# A nanobody interface on a Lyngbya ASCH domain

The surface covered by the nanobody combines a strand and loop rich in basic residues, a hydrophobic patch beside a helix, and the acidic loop that follows that helix. It belongs to an ASCH domain-containing protein from Lyngbya, and the nanobody reaches it mainly through CDR3. All structures and outcomes described here are computed, and none has been tested experimentally.

Target sequence: MVALSFSVFKQKLLSGEKTQTVRTPRKSPIKVGCKLQIYWKQRSPTQSQKLFDAECTKIQSILIDSQQRVYLDNTILSAEEVEHFSQLDGFDNSEDFFDYLGEFEGVVIHWKRLAELRK

Starting nanobody: QVQLVESGGGLVQAGGSLKVSCAASGRTFDIYYMAWFRQAPGKEREFVSGISIVGITEYADSVKGRFTISRDNTKNTVSLQMDSLKPEDTAVYYCAAARGDVSLPRYPGVYDYWGQGTQVTVSS

Predicted structure:
């Protein structure tokens, strides 16, 4: 089970609008079927909050080059596809997406939220 | 907990070079994404450079080709070699660390640990 910490998009995470995240690589890569804990500011001693449990459903490679070309699994996205991808990742537009990420190499982690069981 | 301590700041003439370093104590930082930010008086803290757990580097456009980030996981250090320095590079330089993967490396809010900063002053 792996924790994913977030510092932005709390409401979109909780509403289910955001079900993917772009991440730098890990030493032990997350794989499809991996159980995920979605955390708000996990390392904050005063703000840390577990939001929900999830399961990884898809992993893609991502590359963003110096000319803002975006490649998913080595396939270049059109400008319209980049705009849509940015919104799926939680941004209002691709301009904000590029401002926050810059040149980037890593993975896109997708999940489905797991229903909370009665405790 | 990890503590980050920057060193190597100073005064340098425009066109000169300087190397700043950041030492981590308490834990190895081979599990951290490491970054440098800088803040000039009256300005917001801005991203300068980052280096991933696996060694992938990133740079702000304003420093590309002039600055080089590197890490030494055996010494728990990250360094920023700054060449062709300009007066606009004058700032306090901060080392930052985030454990594991990072979603938004240019956003200061993703970083869990910060150093106290080291002053870099570039004179004309």

Numbering runs sequentially along each chain and follows no antibody scheme. Each variant is compared with the baseline, the best design up to that point.

## The helix end and its neighboring loops

The first substitution, R to L at position 106 in CDR3, is favored by the calculation and becomes the baseline. Like arginine, leucine lies against target Y100, L101 and G102 and forms a main-chain hydrogen bond with Y100. Elsewhere, binder E58 comes close to the like-charged target E103. These contacts do not explain the gain, although an uncharged side chain plausibly suits this largely nonpolar spot.

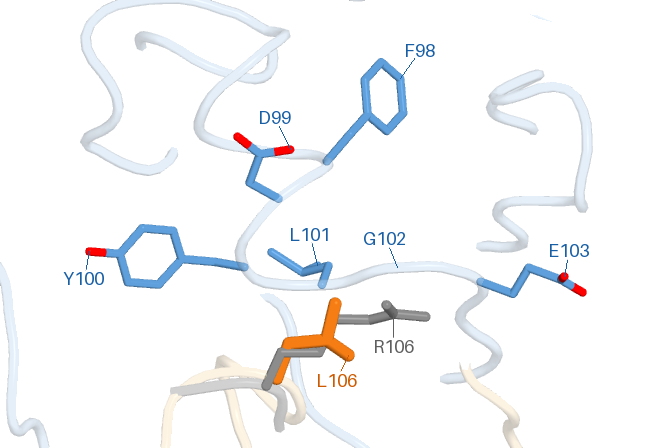
R to L at binder position 106 near target Y100, L101 and G102, with the old side chain in gray, the new one in orange and target residues in blue. In every panel, a dashed line is a polar contact in that particular model; the text follows the consensus of the predictions, so the two can differ.

With D to N at position 101 in CDR3, computed binding drops sharply. The aspartate forms salt bridges with target R23 and R26, whereas the variant cannot be placed on the target with confidence. Asparagine is almost the same size, so the missing charge is the likely cause.

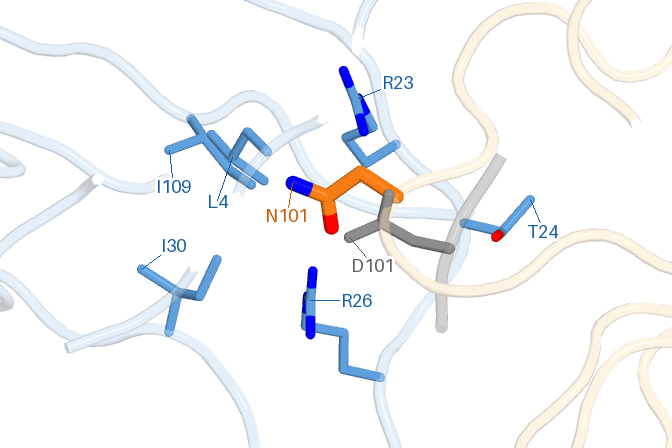
D to N at binder position 101, laid onto the earlier design's pose, near target R23, T24 and R26.

Changing E to N at position 58 in CDR2 gives a variant that ranks higher and replaces the baseline. The glutamate sits against target E103, pairing negative charges. Asparagine keeps the contact and hydrogen-bonds to the backbone of E103, probably trading repulsion for attraction.

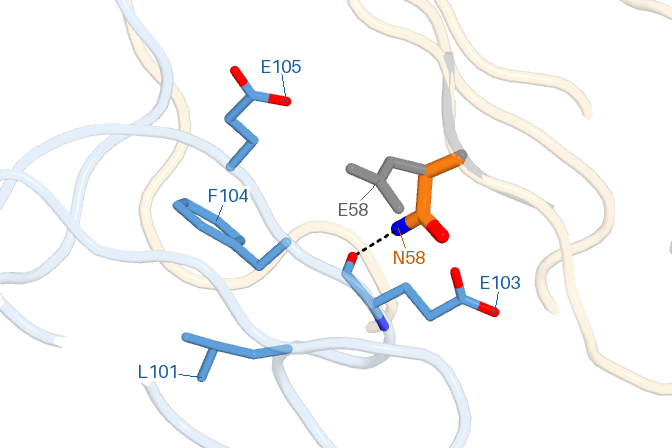
E to N at binder position 58, beside target E103, F104 and E105.

## The span of CDR3

Y to E at position 107 is disfavored by the calculation. Tyrosine rests on target V8 and Y100, but glutamate reaches only Y100. Binder L104 also loses contact with target L101, and binder G109 loses its backbone hydrogen bond to target S7. A carboxylate seems a poor substitute for a ring on this hydrophobic patch.

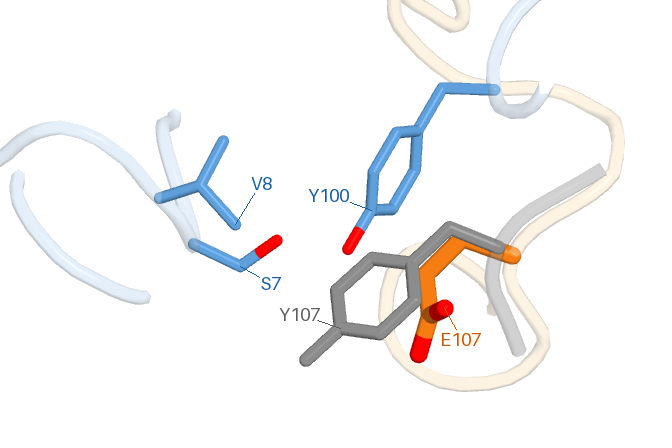
Y to E at binder position 107, with target S7, V8 and Y100.

The variant with S to Y at position 103 ranks lower. Serine touches only target R23. Tyrosine extends to target F6, V8, F9, K18 and D89, hydrogen-bonding to the last two, while binder L106 gains contact with target D99. The broader contact does not account for the decline, though the ring may be awkward to accommodate.

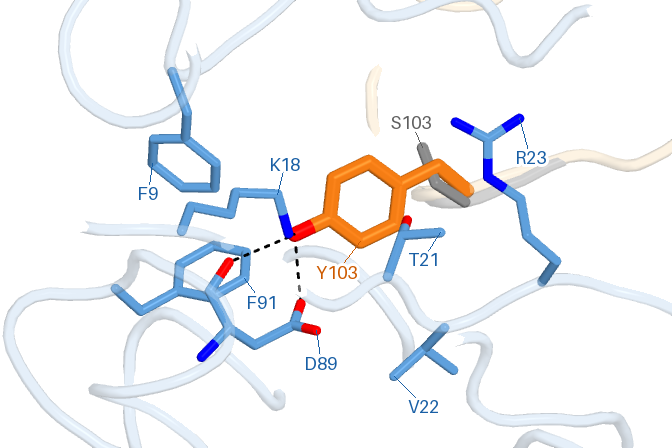
S to Y at binder position 103, among target F9, K18, R23 and D89.

For D to Y at position 112, computed binding falls steeply. The aspartate lies against target R43, and with tyrosine no reliable arrangement of the complex emerges. Either the added bulk or the lost charge could be responsible; this variant cannot separate them.

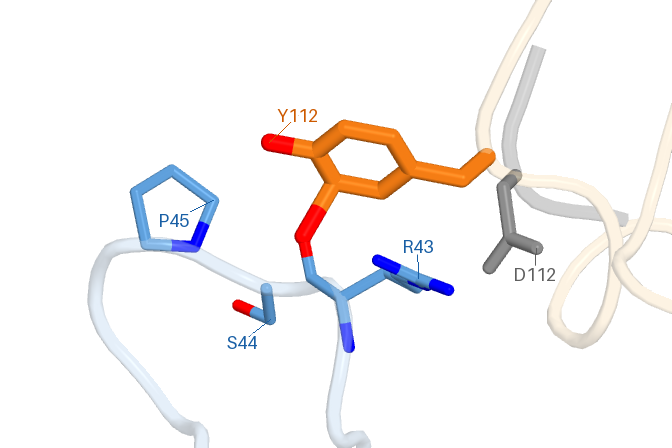
D to Y at binder position 112, near target R43, S44 and P45.

L to G at position 106 is strongly disfavored. Glycine only grazes target Y100, giving up leucine's main-chain hydrogen bond and its contacts with target L101 and G102. Binder L104 leaves target F91 and binder P105 leaves target L101, although binder K64 gains contact with target E103. Since both arginine and leucine hold this site, a substantial side chain probably steadies a loop that glycine makes too flexible.

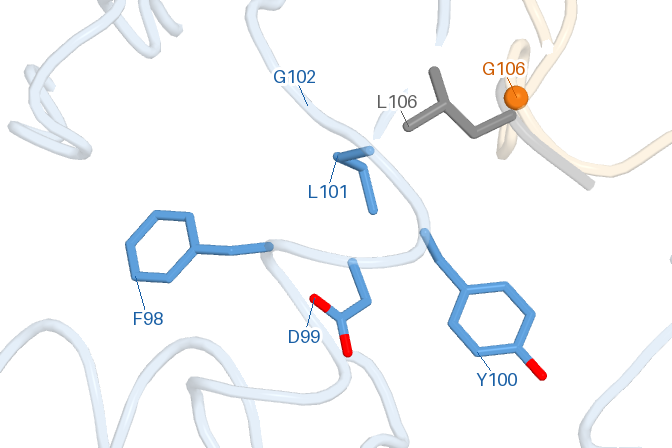
L to G at binder position 106, alongside target F98 through G102.

## Around target R23 and R43

Substituting S to E at position 103 leaves the ranking essentially unchanged, so the baseline keeps serine. Glutamate adds a salt bridge with target R23 and a contact with target F6. The cost of fixing a long, flexible side chain in place may offset the attraction.

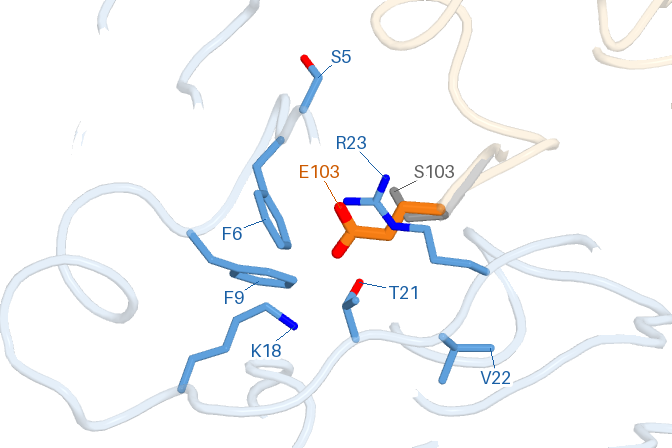
S to E at binder position 103, near target F6 and R23.

With S to T at position 103, computed binding goes down. Threonine retains serine's contact with target R23 and adds hydrogen bonds to target T21 and the backbone of V22. These gains leave the result unexplained, though branching close to the main chain may strain the loop.

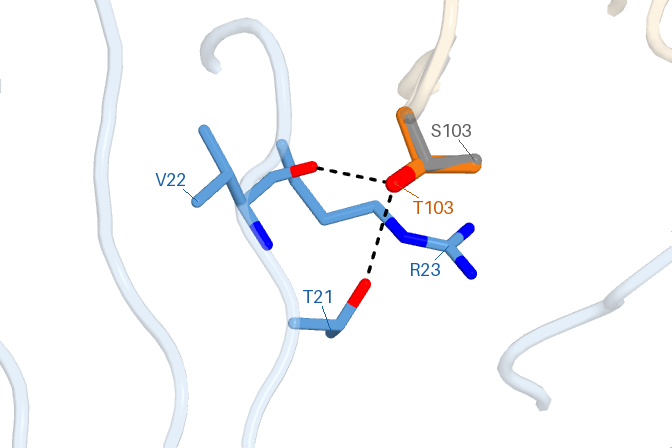
S to T at binder position 103, facing target T21, V22 and R23.

S to D at position 103 raises computed binding, and this variant becomes the baseline. Aspartate adds a salt bridge to the existing contact with target R23. The gain comes even though binder L104 parts from target L101 and binder G109 loses its hydrogen bond to target S7. Because glutamate makes the same bridge without benefit, the site appears to favor negative charge on a short side chain.

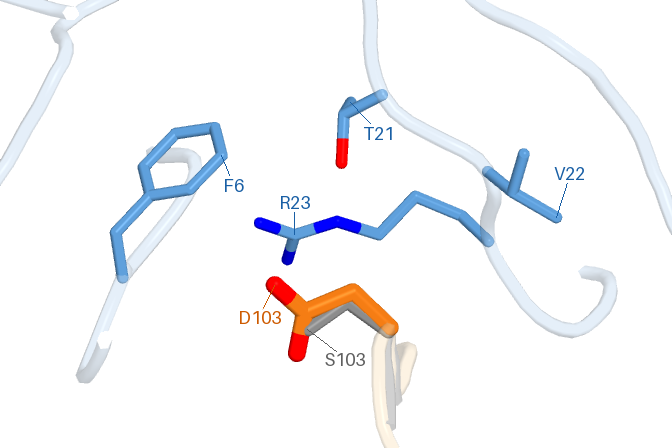
D in place of S at binder position 103, with target F6, T21, V22 and R23.

D to N at position 112 makes no appreciable difference to computed binding and is not carried forward. Asparagine lies against target R43 just as aspartate does. Charge therefore seems dispensable here, which points to size as the problem with tyrosine.

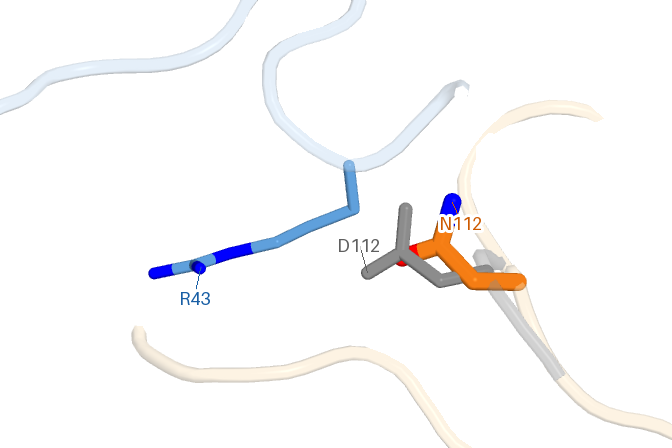
D to N at binder position 112, next to target R43.

The variant with D to I at position 103 ranks far lower. Isoleucine touches target F6, F9 and R23 but cannot form the salt bridge, and binder P105 loses contact with target L101. A nonpolar group is probably a poor neighbor for the arginine, and isoleucine shares the branching of threonine.

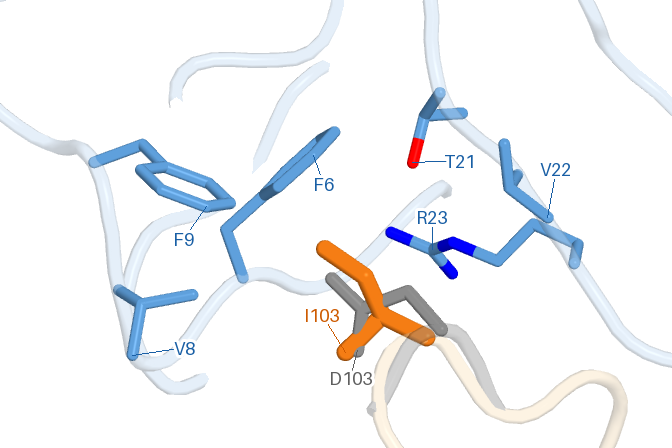
D to I at binder position 103, among target F6, F9 and R23.

## The hydrophobic patch and the T24 backbone

Y to R at position 107 lowers computed binding. Arginine preserves the contacts with target V8 and Y100 and adds a hydrogen bond to target S7, while binder L104 regains target L101. The contacts alone give no reason for the decline. Taken with the glutamate variant, it suggests that a flat, neutral ring suits this patch better than either charge.

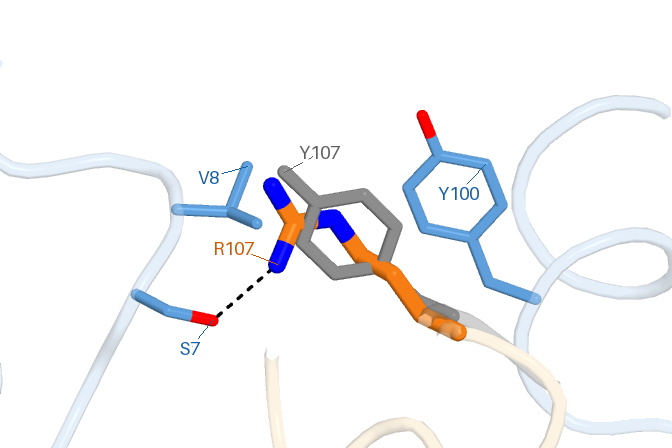
Y to R at binder position 107, with target S7, V8 and Y100.

The calculation heavily disfavors L to N at position 104. Leucine nestles among target V8, F91 and Y100, whereas asparagine touches only Y100. Binder D103 exchanges its salt bridge with target R23 for a hydrogen bond to target Y100, and binder L106 loses its main-chain hydrogen bond. A polar amide apparently cannot anchor the loop in this hydrophobic site.

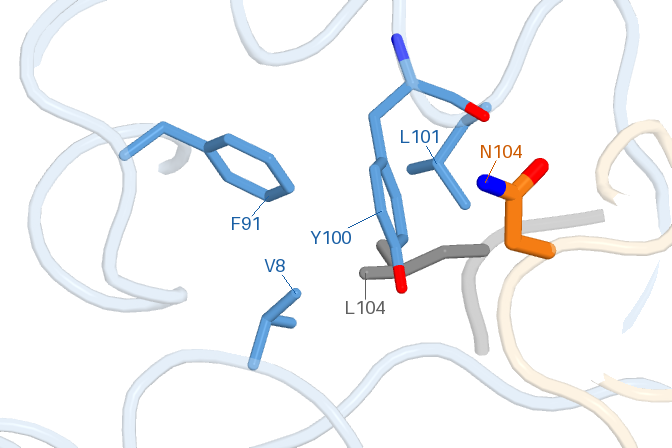
L to N at binder position 104, near target V8, F91, Y100 and L101.

With V to P at position 102, the variant ranks much lower. Valine hydrogen-bonds to target T24 through its backbone, while proline loses that bonding and merely brushes target R23. The interface shifts: among other changes, binder D103 loses its salt bridge and binder I53 leaves target K27. Proline has no backbone NH and restricts the main chain, either of which could break the pairing.

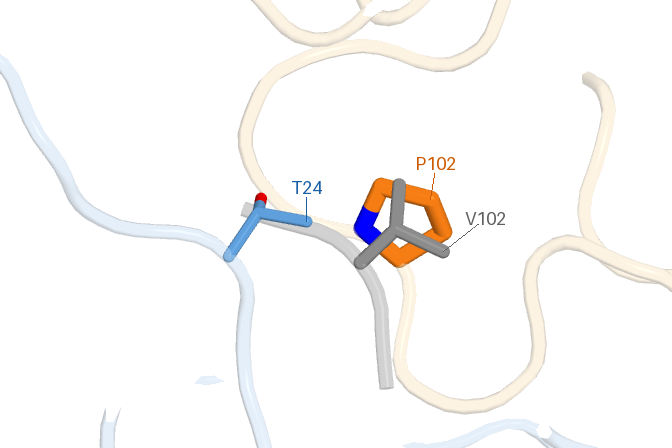
V to P at binder position 102, opposite target T24.

## What the target asks of a binder

The best design combines R to L at position 106, E to N at position 58 and S to D at position 103. It ranks far above the starting nanobody, and its interface is predicted with confidence.

Final nanobody: QVQLVESGGGLVQAGGSLKVSCAASGRTFDIYYMAWFRQAPGKEREFVSGISIVGITNYADSVKGRFTISRDNTKNTVSLQMDSLKPEDTAVYYCAAARGDVDLPLYPGVYDYWGQGTQVTVSS

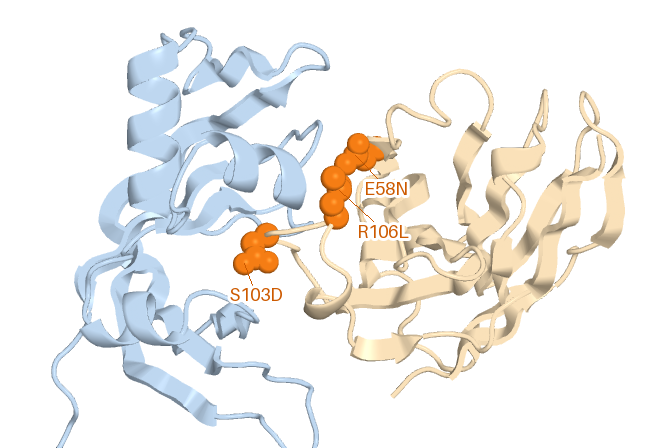
The final complex, with the target in pale blue, the binder in pale orange and side chains that differ from the start as orange spheres.

The predictions favor a CDR3 that reaches both the basic and the hydrophobic parts of this surface. Aspartates at binder positions 101 and 103 meet target R23, with the former also engaging R26. Between them, position 102 needs a backbone able to pair with target T24. Leucine at binder position 104 and tyrosine at 107 cover the patch around target V8 and Y100, and leucine at 106 fits the end of the helix. At the margins, the calculation prefers neutral asparagine at binder position 58, facing target E103, and accepts aspartate or asparagine at 112, facing target R43.

The binder substitutions to avoid, by these predictions, are loss of charge at 101, proline at 102, bulky or branched residues at 103, a polar residue at 104, glycine at 106, charged residues at 107 and a large ring at 112. Extra contacts alone are a poor guide, since several variants gain them and still rank lower.